A binder for this DUF4440 domain-containing protein from Verrucomicrobiota has a mixed chemical problem to solve. The site's strands set oily and aromatic side chains among charged ones, while its loops offer both nonpolar patches and backbone groups that can hydrogen-bond. Covering oily surface is usually favorable, but a polar group shut away from water needs a new partner.

Target sequence: MSEPPAIPPLPELQQATFDAAELENLLRDIAACARLTEVIPKYAATGHVTEAPTLTLEDGRRLLLEGAARAVQFRYRYEDADWWDTVMALPGGQFRLVRIRHDFDCPP

Starting binder sequence: VGFKVVISKEFKKKVKKLSEEKKKIFKEMYENLDKYTNSKNKEDRKKYKKKIEALLKKMEGTKNYNFFRYEILTNIIIAEEIRQ

This is the structural model for those sequences.
């Protein structure tokens, strides 16, 4: 009998690599079509766990384009689901998206 | 190379509703997550990850369990992607 992975995979994981123009398109689409719920920075700093500051979509955009954060997670409601888009800054002005879609309204 | 783990506002709000026992489990989980994201030793990272998984299992059946699980796991996924 095969054992499942120790950490189960996320239900709708999507991955992509894109450039700054595609990042701008993503953020424009979130602003126009979705309800933003939280923007969470992932800084490349050492230290203890901290509470998320209040960030706008524009703050997340700037952190990524300036290279000030390793990644930024944009959380939003769209099409009756919760979406968590984590955008990671890569060398050469590229970005990696890891996207999770989930419906937290379902009972555990 | 690691990153600073940040607790989302939604996570903090949901955790406040938990029993003190479950709050302590999440505190220990985040302590291990912080160690996981900042450790350069591969064997230590395996240990911290296993501890996080064990702690998550103790939370099964808790209201909002999937939210809590995804909040923790997304940080692990990001840490692993950054190391690539």
């Amino acid at each position: 009998m095969s054992e499942p992975p120790a950490i189960p995979p996320l239900p709708e994981l999507q991955q992509a690599t894109f450039d700054a123009a595609e990042l701008e398109n993503l953020l424009r689409d979130i602003a126009a079509c979705a309800r933003l719920t939280e923007v969470i920075p992932k800084y490349a700093a050492t230290g203890h766990v901290t509470e998320a500051p209040t960030l706008t979509l524009e703050d997340g955009r700037r952190l990524l384009l300036e290279g000030a954060a390793r990644a930024v997670q944009f959380r939003y409601r769209y099409e009756d689901a919760d979406w968590w888009d984590t955008v990671m800054a890569l060398p050469g002005g590229q970005f990696r998206l890891v996207r999770i879609r989930h419906d937290f309204d379902c009972p555990p | 190379v690691g990153f600073k783990v940040v607790i989302s506002k939604e996570f903090k709000k949901k955790v406040k509703k938990l029993s003190e026992e479950k709050k302590k489990i999440f505190k220990e989980m985040y302590e291990n997550l912080d160690k996981y994201t900042n450790s350069k030793n591969k064997e230590d990272r395996k240990k911290y990850k296993k501890k996080i998984e064990a702690l998550l299992k103790k939370m099964e059946g808790t209201k909002n369990y999937n939210f809590f699980r995804y909040e923790i796991l997304t940080n692990i996924i990001i840490a692993e992607e950054i190391r690539q």

The binder is an 84-residue minibinder. Its opening loop pairs backbone to backbone with the target loop spanning Y43 to A52, and its fourth helix lies across the target's strands near W84. Every structure and binding effect here comes from computation, not experiment.

Each candidate makes substitutions in the baseline, the best binder so far.

## Candidate 1

Q: Briefly, what does Y70→R do to binding?

A: It greatly improves predicted binding. The tyrosine, in helix 4, rests against target L10, P11, W84, H102 and F104. Arginine gives up P11 and W84 but hydrogen-bonds to target H102 and the R101 backbone. Those polar links probably outweigh the lost ring contacts. Y70→R joins the baseline.

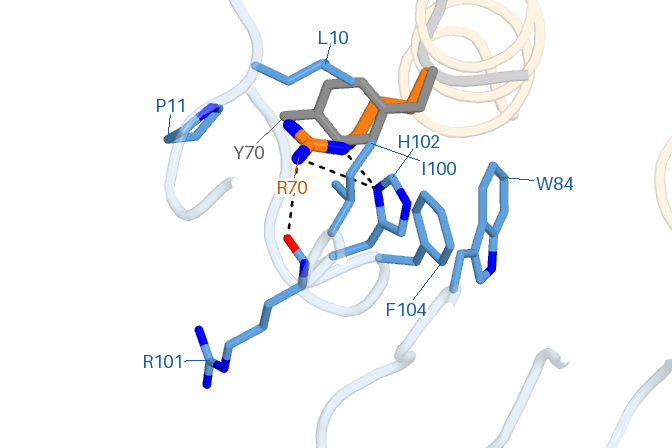
Y70→R near target W84, R101, H102 and F104, with the old side chain gray, the new one orange and target residues blue. In every panel, a dashed line is a polar contact in that particular model; only those that persist from model to model count as bonds in the text.

## Candidate 2

Q: What happens if we go with K4→I, I7→T and E53→R?

A: Modelled binding gets much weaker. In the opening loop, position 4 loses its backbone bond to target A45 and its contact with T50, while position 7 keeps its partners. In helix 3, position 53 lets go of target A6 and I7. Any of the three substitutions could contribute.

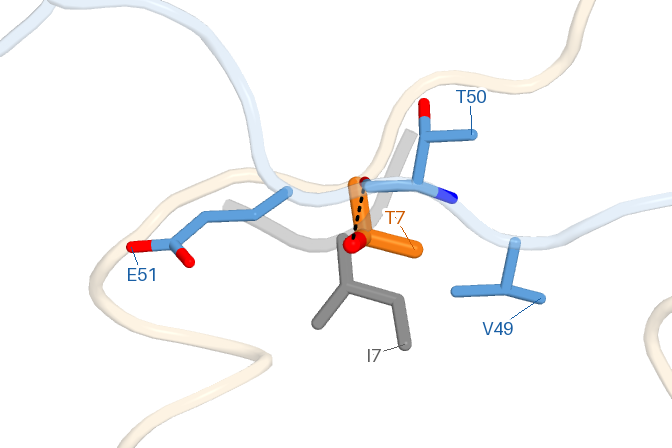
I7→T beside target V49, T50 and E51.

## Candidate 3

Q: A basic question: what does T74→S do to affinity?

A: It leaves predicted affinity about the same. Serine lacks threonine's methyl group, and this helix 4 position loses target I100 while keeping W84. The I100 contact appears dispensable here, but the baseline keeps threonine.

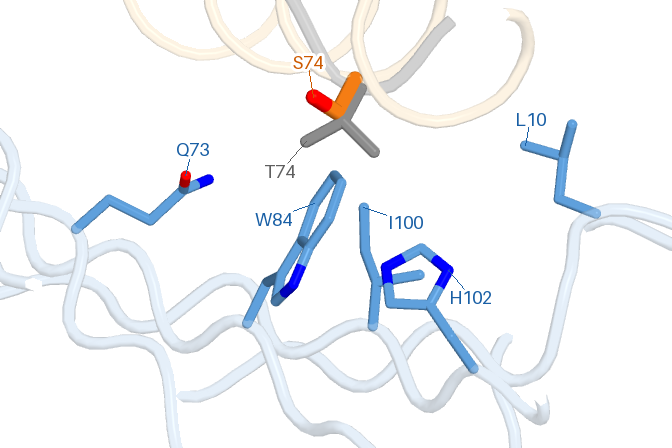
T74→S among target Q73, W84 and I100.

## Candidate 4

Q: Are V5→I, D34→T and E53→A an upgrade over the baseline?

A: No, they are a predicted downgrade. Loop position 5 holds target V49 and T50 as before, and alanine at 53 adds target P5 to its neighbors. However, position 34 in helix 2 now only grazes target V49, and helix 4 loses contact with target I100, L13 and K42. These scattered losses may add up.

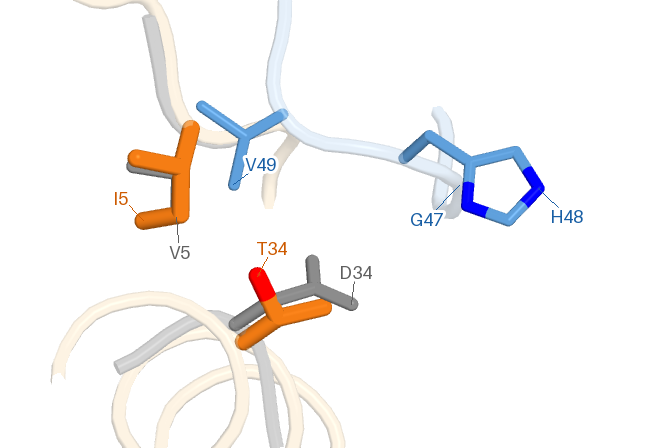
V5→I and D34→T near target G47, H48 and V49.

## Candidate 5

Q: In short, how do S8→R, K9→S and E71→Q affect binding?

A: They severely impair it in the prediction, which cannot place the binder reliably. In the baseline, binder S8 hydrogen-bonds to target R75, binder E71 forms a salt bridge with it, and K9 in helix 1 grips target E38, A52 and T54. Adding a positive charge near that arginine while removing a negative one plausibly hurts, as could shortening the lysine.

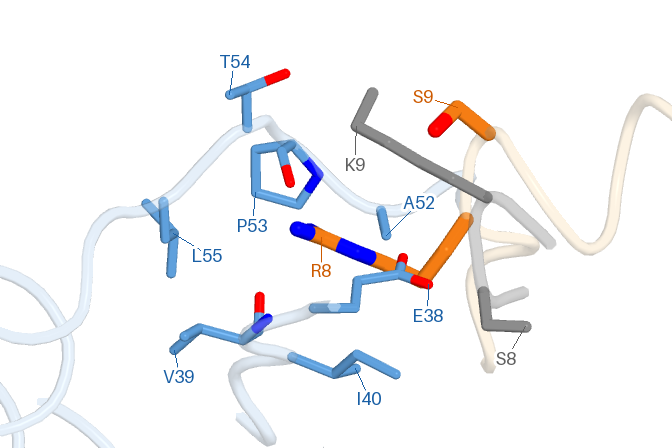
S8→R and K9→S, laid onto the earlier design's pose, near target E38, I40, A52 and T54.

## Candidate 6

Q: What happens to binding with E71→N and L73→G?

A: It is predicted to weaken sharply. Neutral asparagine still meets target W84 but loses the salt bridge to R75. Glycine removes the leucine side chain that covered target I7 and L10, and may also destabilize helix 4.

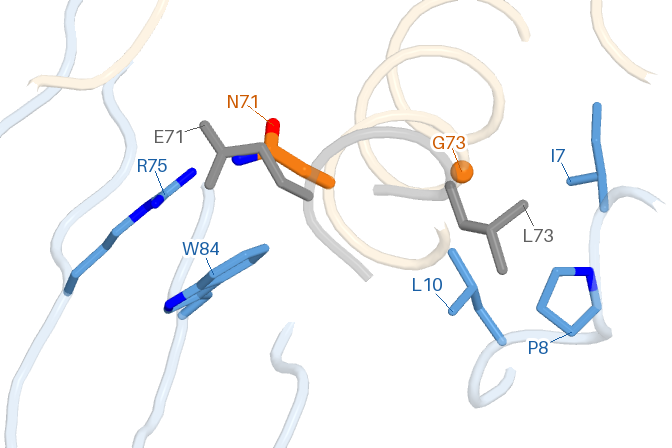
E71→N and L73→G with target I7, L10, R75 and W84.

## Candidate 7

Q: What do E71→V, T74→L and I82→D do to affinity?

A: They greatly reduce expected affinity, and no trustworthy bound arrangement emerges. The original helix 4 residues contact target R75, W84, I100 and M88. Valine cannot form a salt bridge, leucine may crowd the threonine's space, and aspartate brings charge to an oily contact, though these explanations remain guesses.

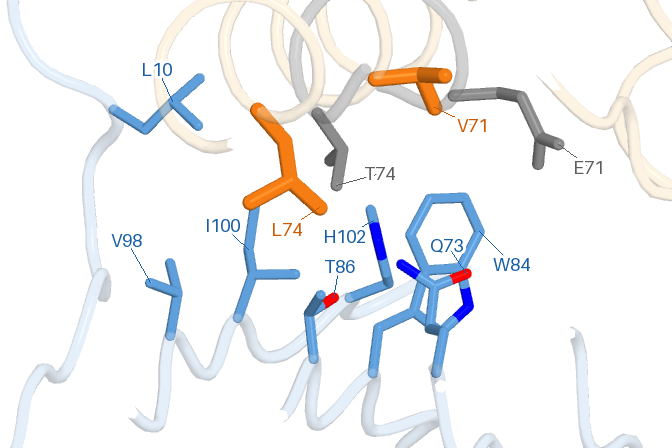
T74→L and E71→V near target Q73, W84 and I100.

## Candidate 8

Q: Is the combination of F3→L, N66→Y and T74→V an upgrade?

A: No, it is computed to be a downgrade. Leucine in the opening loop keeps target K42 and adds target R70, while tyrosine in helix 4 settles against target F104. Valine, lacking threonine's hydroxyl, keeps target W84 but loses I100. Binder K4 also loses its backbone bond to target A45. No single cause stands out.

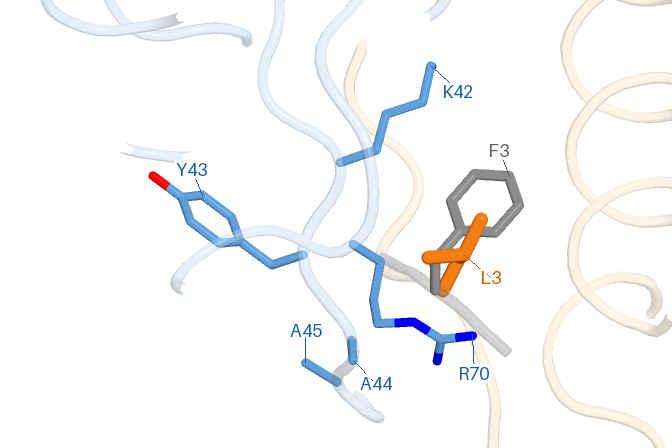
F3→L beside target K42, Y43 and R70.

## Candidate 9

Q: Briefly, what do I7→T and R70→Y mean for binding?

A: They impair predicted binding greatly. Tyrosine recovers its ring contacts but forfeits the hydrogen bonds to target R101 and H102, reversing candidate 1. Threonine at 7 loses its steady hold on target V49, T50 and A52, so a looser opening loop may compound the damage.

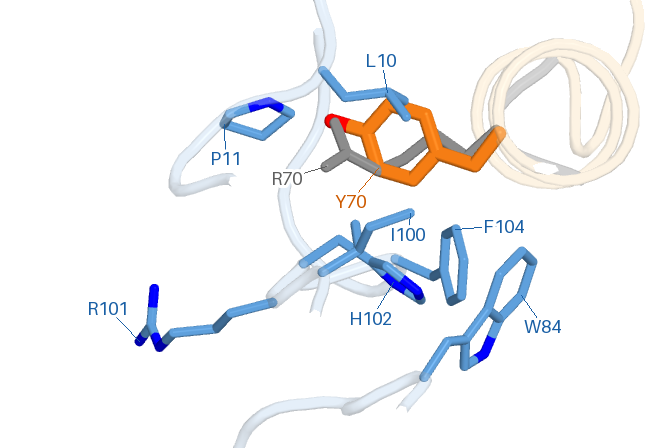
R70→Y among target P11, W84, R101 and H102.

## Candidate 10

Q: What if we go with E53→V and I78→L?

A: Predicted binding is roughly unchanged. Position 53 trades target A6 and I7 for P5. In helix 4, leucine loses target K42 but still covers T86 and V98, suggesting that a similarly sized hydrocarbon can do the job. Neither substitution is kept.

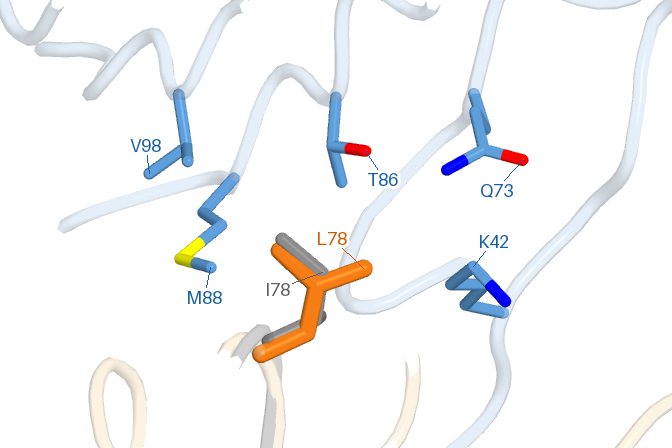
I78→L near target K42, T86 and V98.

## Candidate 11

Q: What does I78→M do to affinity for the target?

A: It reduces modelled affinity by a large margin. Methionine keeps target K42 and T86 and reaches A71 and M88, but leaves V98. Other binder residues lose contacts too. A long, flexible chain seems to fit these strands less well than a compact, branched one.

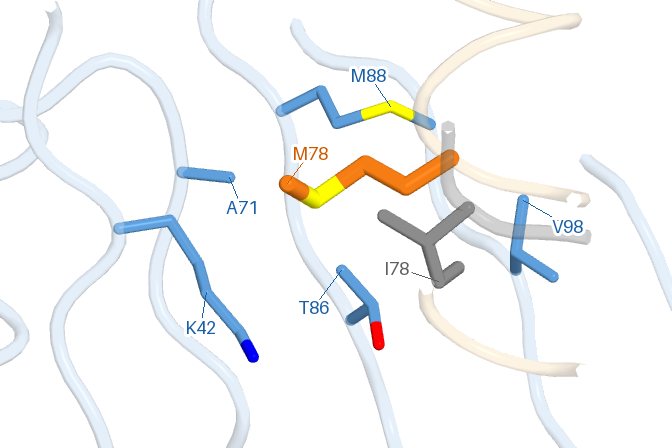
I78→M among target A71, T86, M88 and V98.

## Candidate 12

Q: Are V1→Q and T37→V an upgrade over the baseline?

A: Yes, they are a predicted upgrade, and both are carried forward. Position 1, at the binder's tip, only brushes target R70 before and after, and position 37 in helix 2 has no lasting target contact. The contacts do not explain this gain.

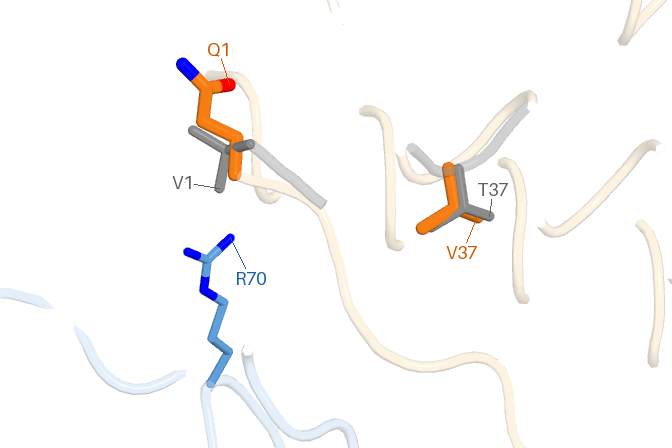
V1→Q and T37→V, shown with target R70.

## Candidate 13

Q: In brief, how do I7→T and R70→Y affect binding on this baseline?

A: They impair computed binding. Threonine keeps the backbone bonds to target T50 and A52 this time, but loses the oily contact with V49. Tyrosine again sacrifices the hydrogen bonds to target R101 and H102, which fits the idea that they matter more than broad ring packing.

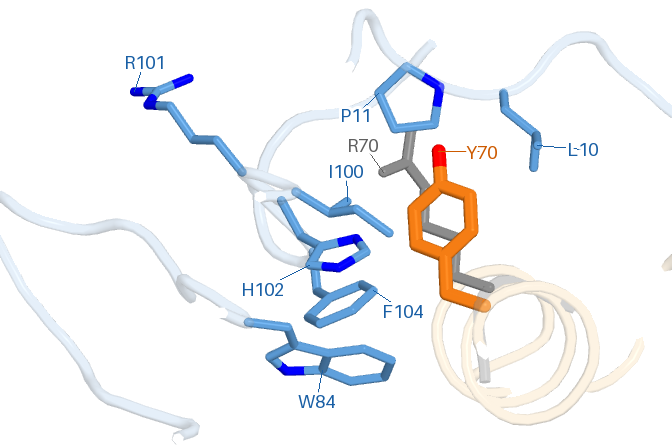
R70→Y beside target L10, R101, H102 and F104.

## Candidate 14

Q: What happens with N38→L and F67→M?

A: Predicted binding gets much weaker. Position 38 in helix 2 skims the target either way. In helix 4, phenylalanine lies against target W84 and F104, whereas methionine retains only F104. Breaking that aromatic cluster is one plausible cause, although the opening loop also loses backbone bonds to target A45 and T50.

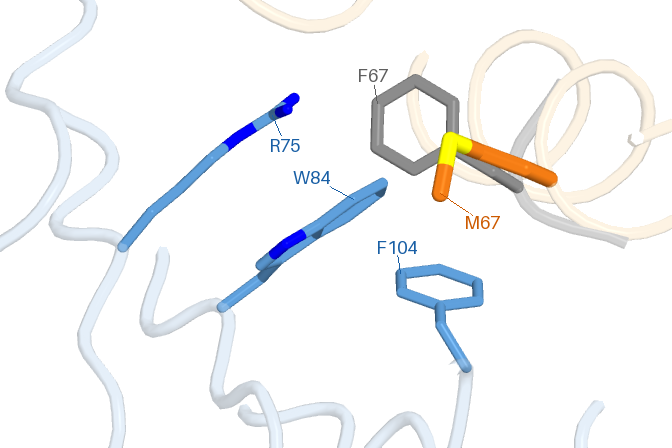
F67→M near target R75, W84 and F104.

## Candidate 15

Q: A simple question: what do E10→K and R69→F do to affinity?

A: They lower expected affinity steeply. Phenylalanine in helix 4 gains packing against target I7 and P8, and position 10 in helix 1 remains at the fringe of target E38. Next door, however, binder K9 loses its packing against target E38 and its bond to the A52 backbone. The charge reversal may unsettle this lysine, but its effect is not isolated.

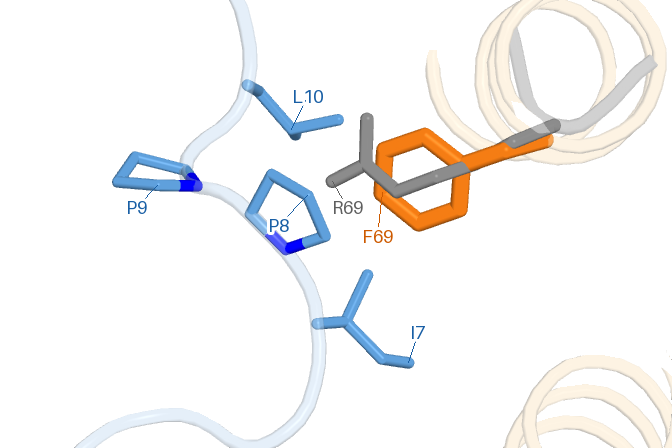
R69→F alongside target I7, P8, P9 and L10.

## Candidate 16

Q: Do K12→H, D34→S and E81→L make an upgrade?

A: Yes, in the prediction they do, and all three enter the baseline. Histidine in helix 1 stays against target E51 without the old salt bridge, and serine loosens the contact with target V49. In helix 4, leucine gives up polar links to target Q15 and R96 and nestles against M88, R96 and V98. A hydrocarbon may suit that largely oily patch better, though the credit belongs to the trio.

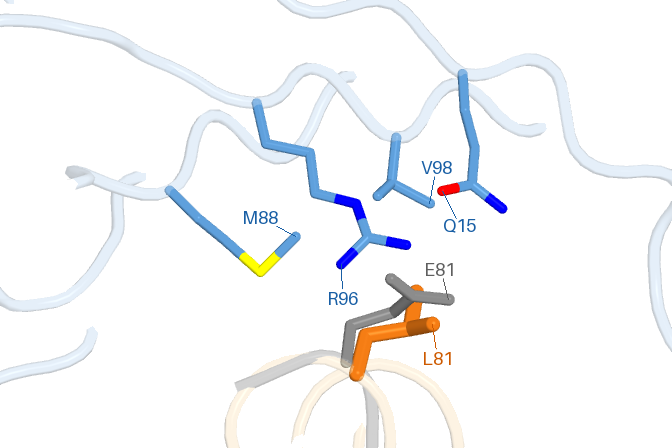
E81→L among target Q15, M88, R96 and V98.

## Candidate 17

Q: Briefly, what does V6→H do to binding?

A: It has essentially no predicted effect. In the opening loop, histidine keeps valine's contact with target A52, adds P41 and P53, and hydrogen-bonds to T50. Binder E10 loses a backbone bond to target E38. That loss, or the cost of pulling histidine from water, may cancel the gains. Valine stays.

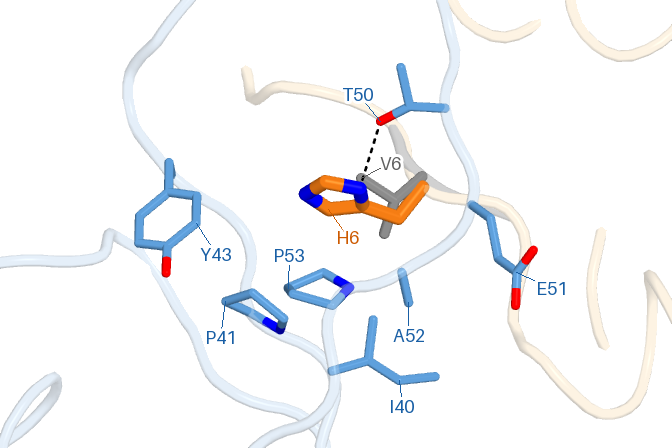
V6→H near target P41, T50, A52 and P53.

## The resulting design

The best design is candidate 16, carrying V1→Q, K12→H, D34→S, T37→V, Y70→R and E81→L. It is predicted to bind far better than the start, and its interface is modelled with confidence.

Final binder sequence: QGFKVVISKEFHKKVKKLSEEKKKIFKEMYENLSKYVNSKNKEDRKKYKKKIEALLKKMEGTKNYNFFRREILTNIIIAELIRQ

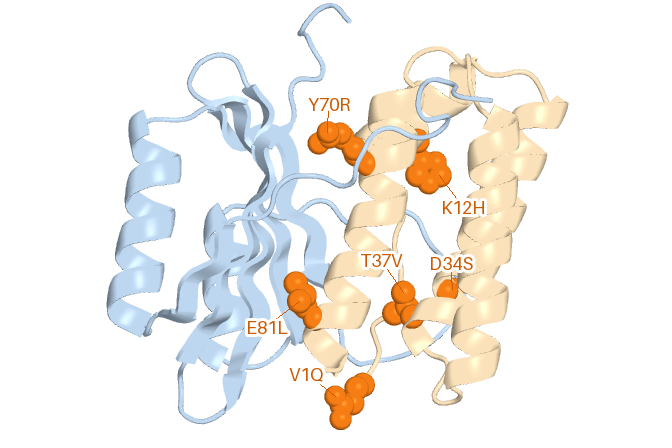
The whole final complex, with the target pale blue, the binder pale orange and side chains that differ from the start as orange spheres.

## What this target wants

The predictions favor a fourth helix that combines compact packing with well-placed polar groups. Single substitutions give the clearest lessons: arginine over tyrosine at binder position 70, where it can hydrogen-bond to target H102, and isoleucine over methionine at 78, facing target T86 and V98. Leucine also appears tolerable at 78, and either threonine or serine serves at 74.

Grouped substitutions give softer evidence. They point to an aromatic ring at binder position 67 against target W84 and F104, glutamate at 71 opposite target R75, leucine at 73 against target I7 and L10, and leucine at 81 near target M88 and V98.

Toward the binder's other end, the predictions favor an opening loop paired with the target's backbone, isoleucine at 7 against target V49, and lysine at 9 reaching target E38 and T54. Position 6 accepts valine or histidine.

The changes to avoid, judging from the groups that fare poorly, are removing the acid at binder position 71, adding positive charge at 8 or 10, and putting glycine at 73. Extra contacts alone are an unreliable guide: the predictions favor side chains that suit their own patch while leaving the main anchors in place.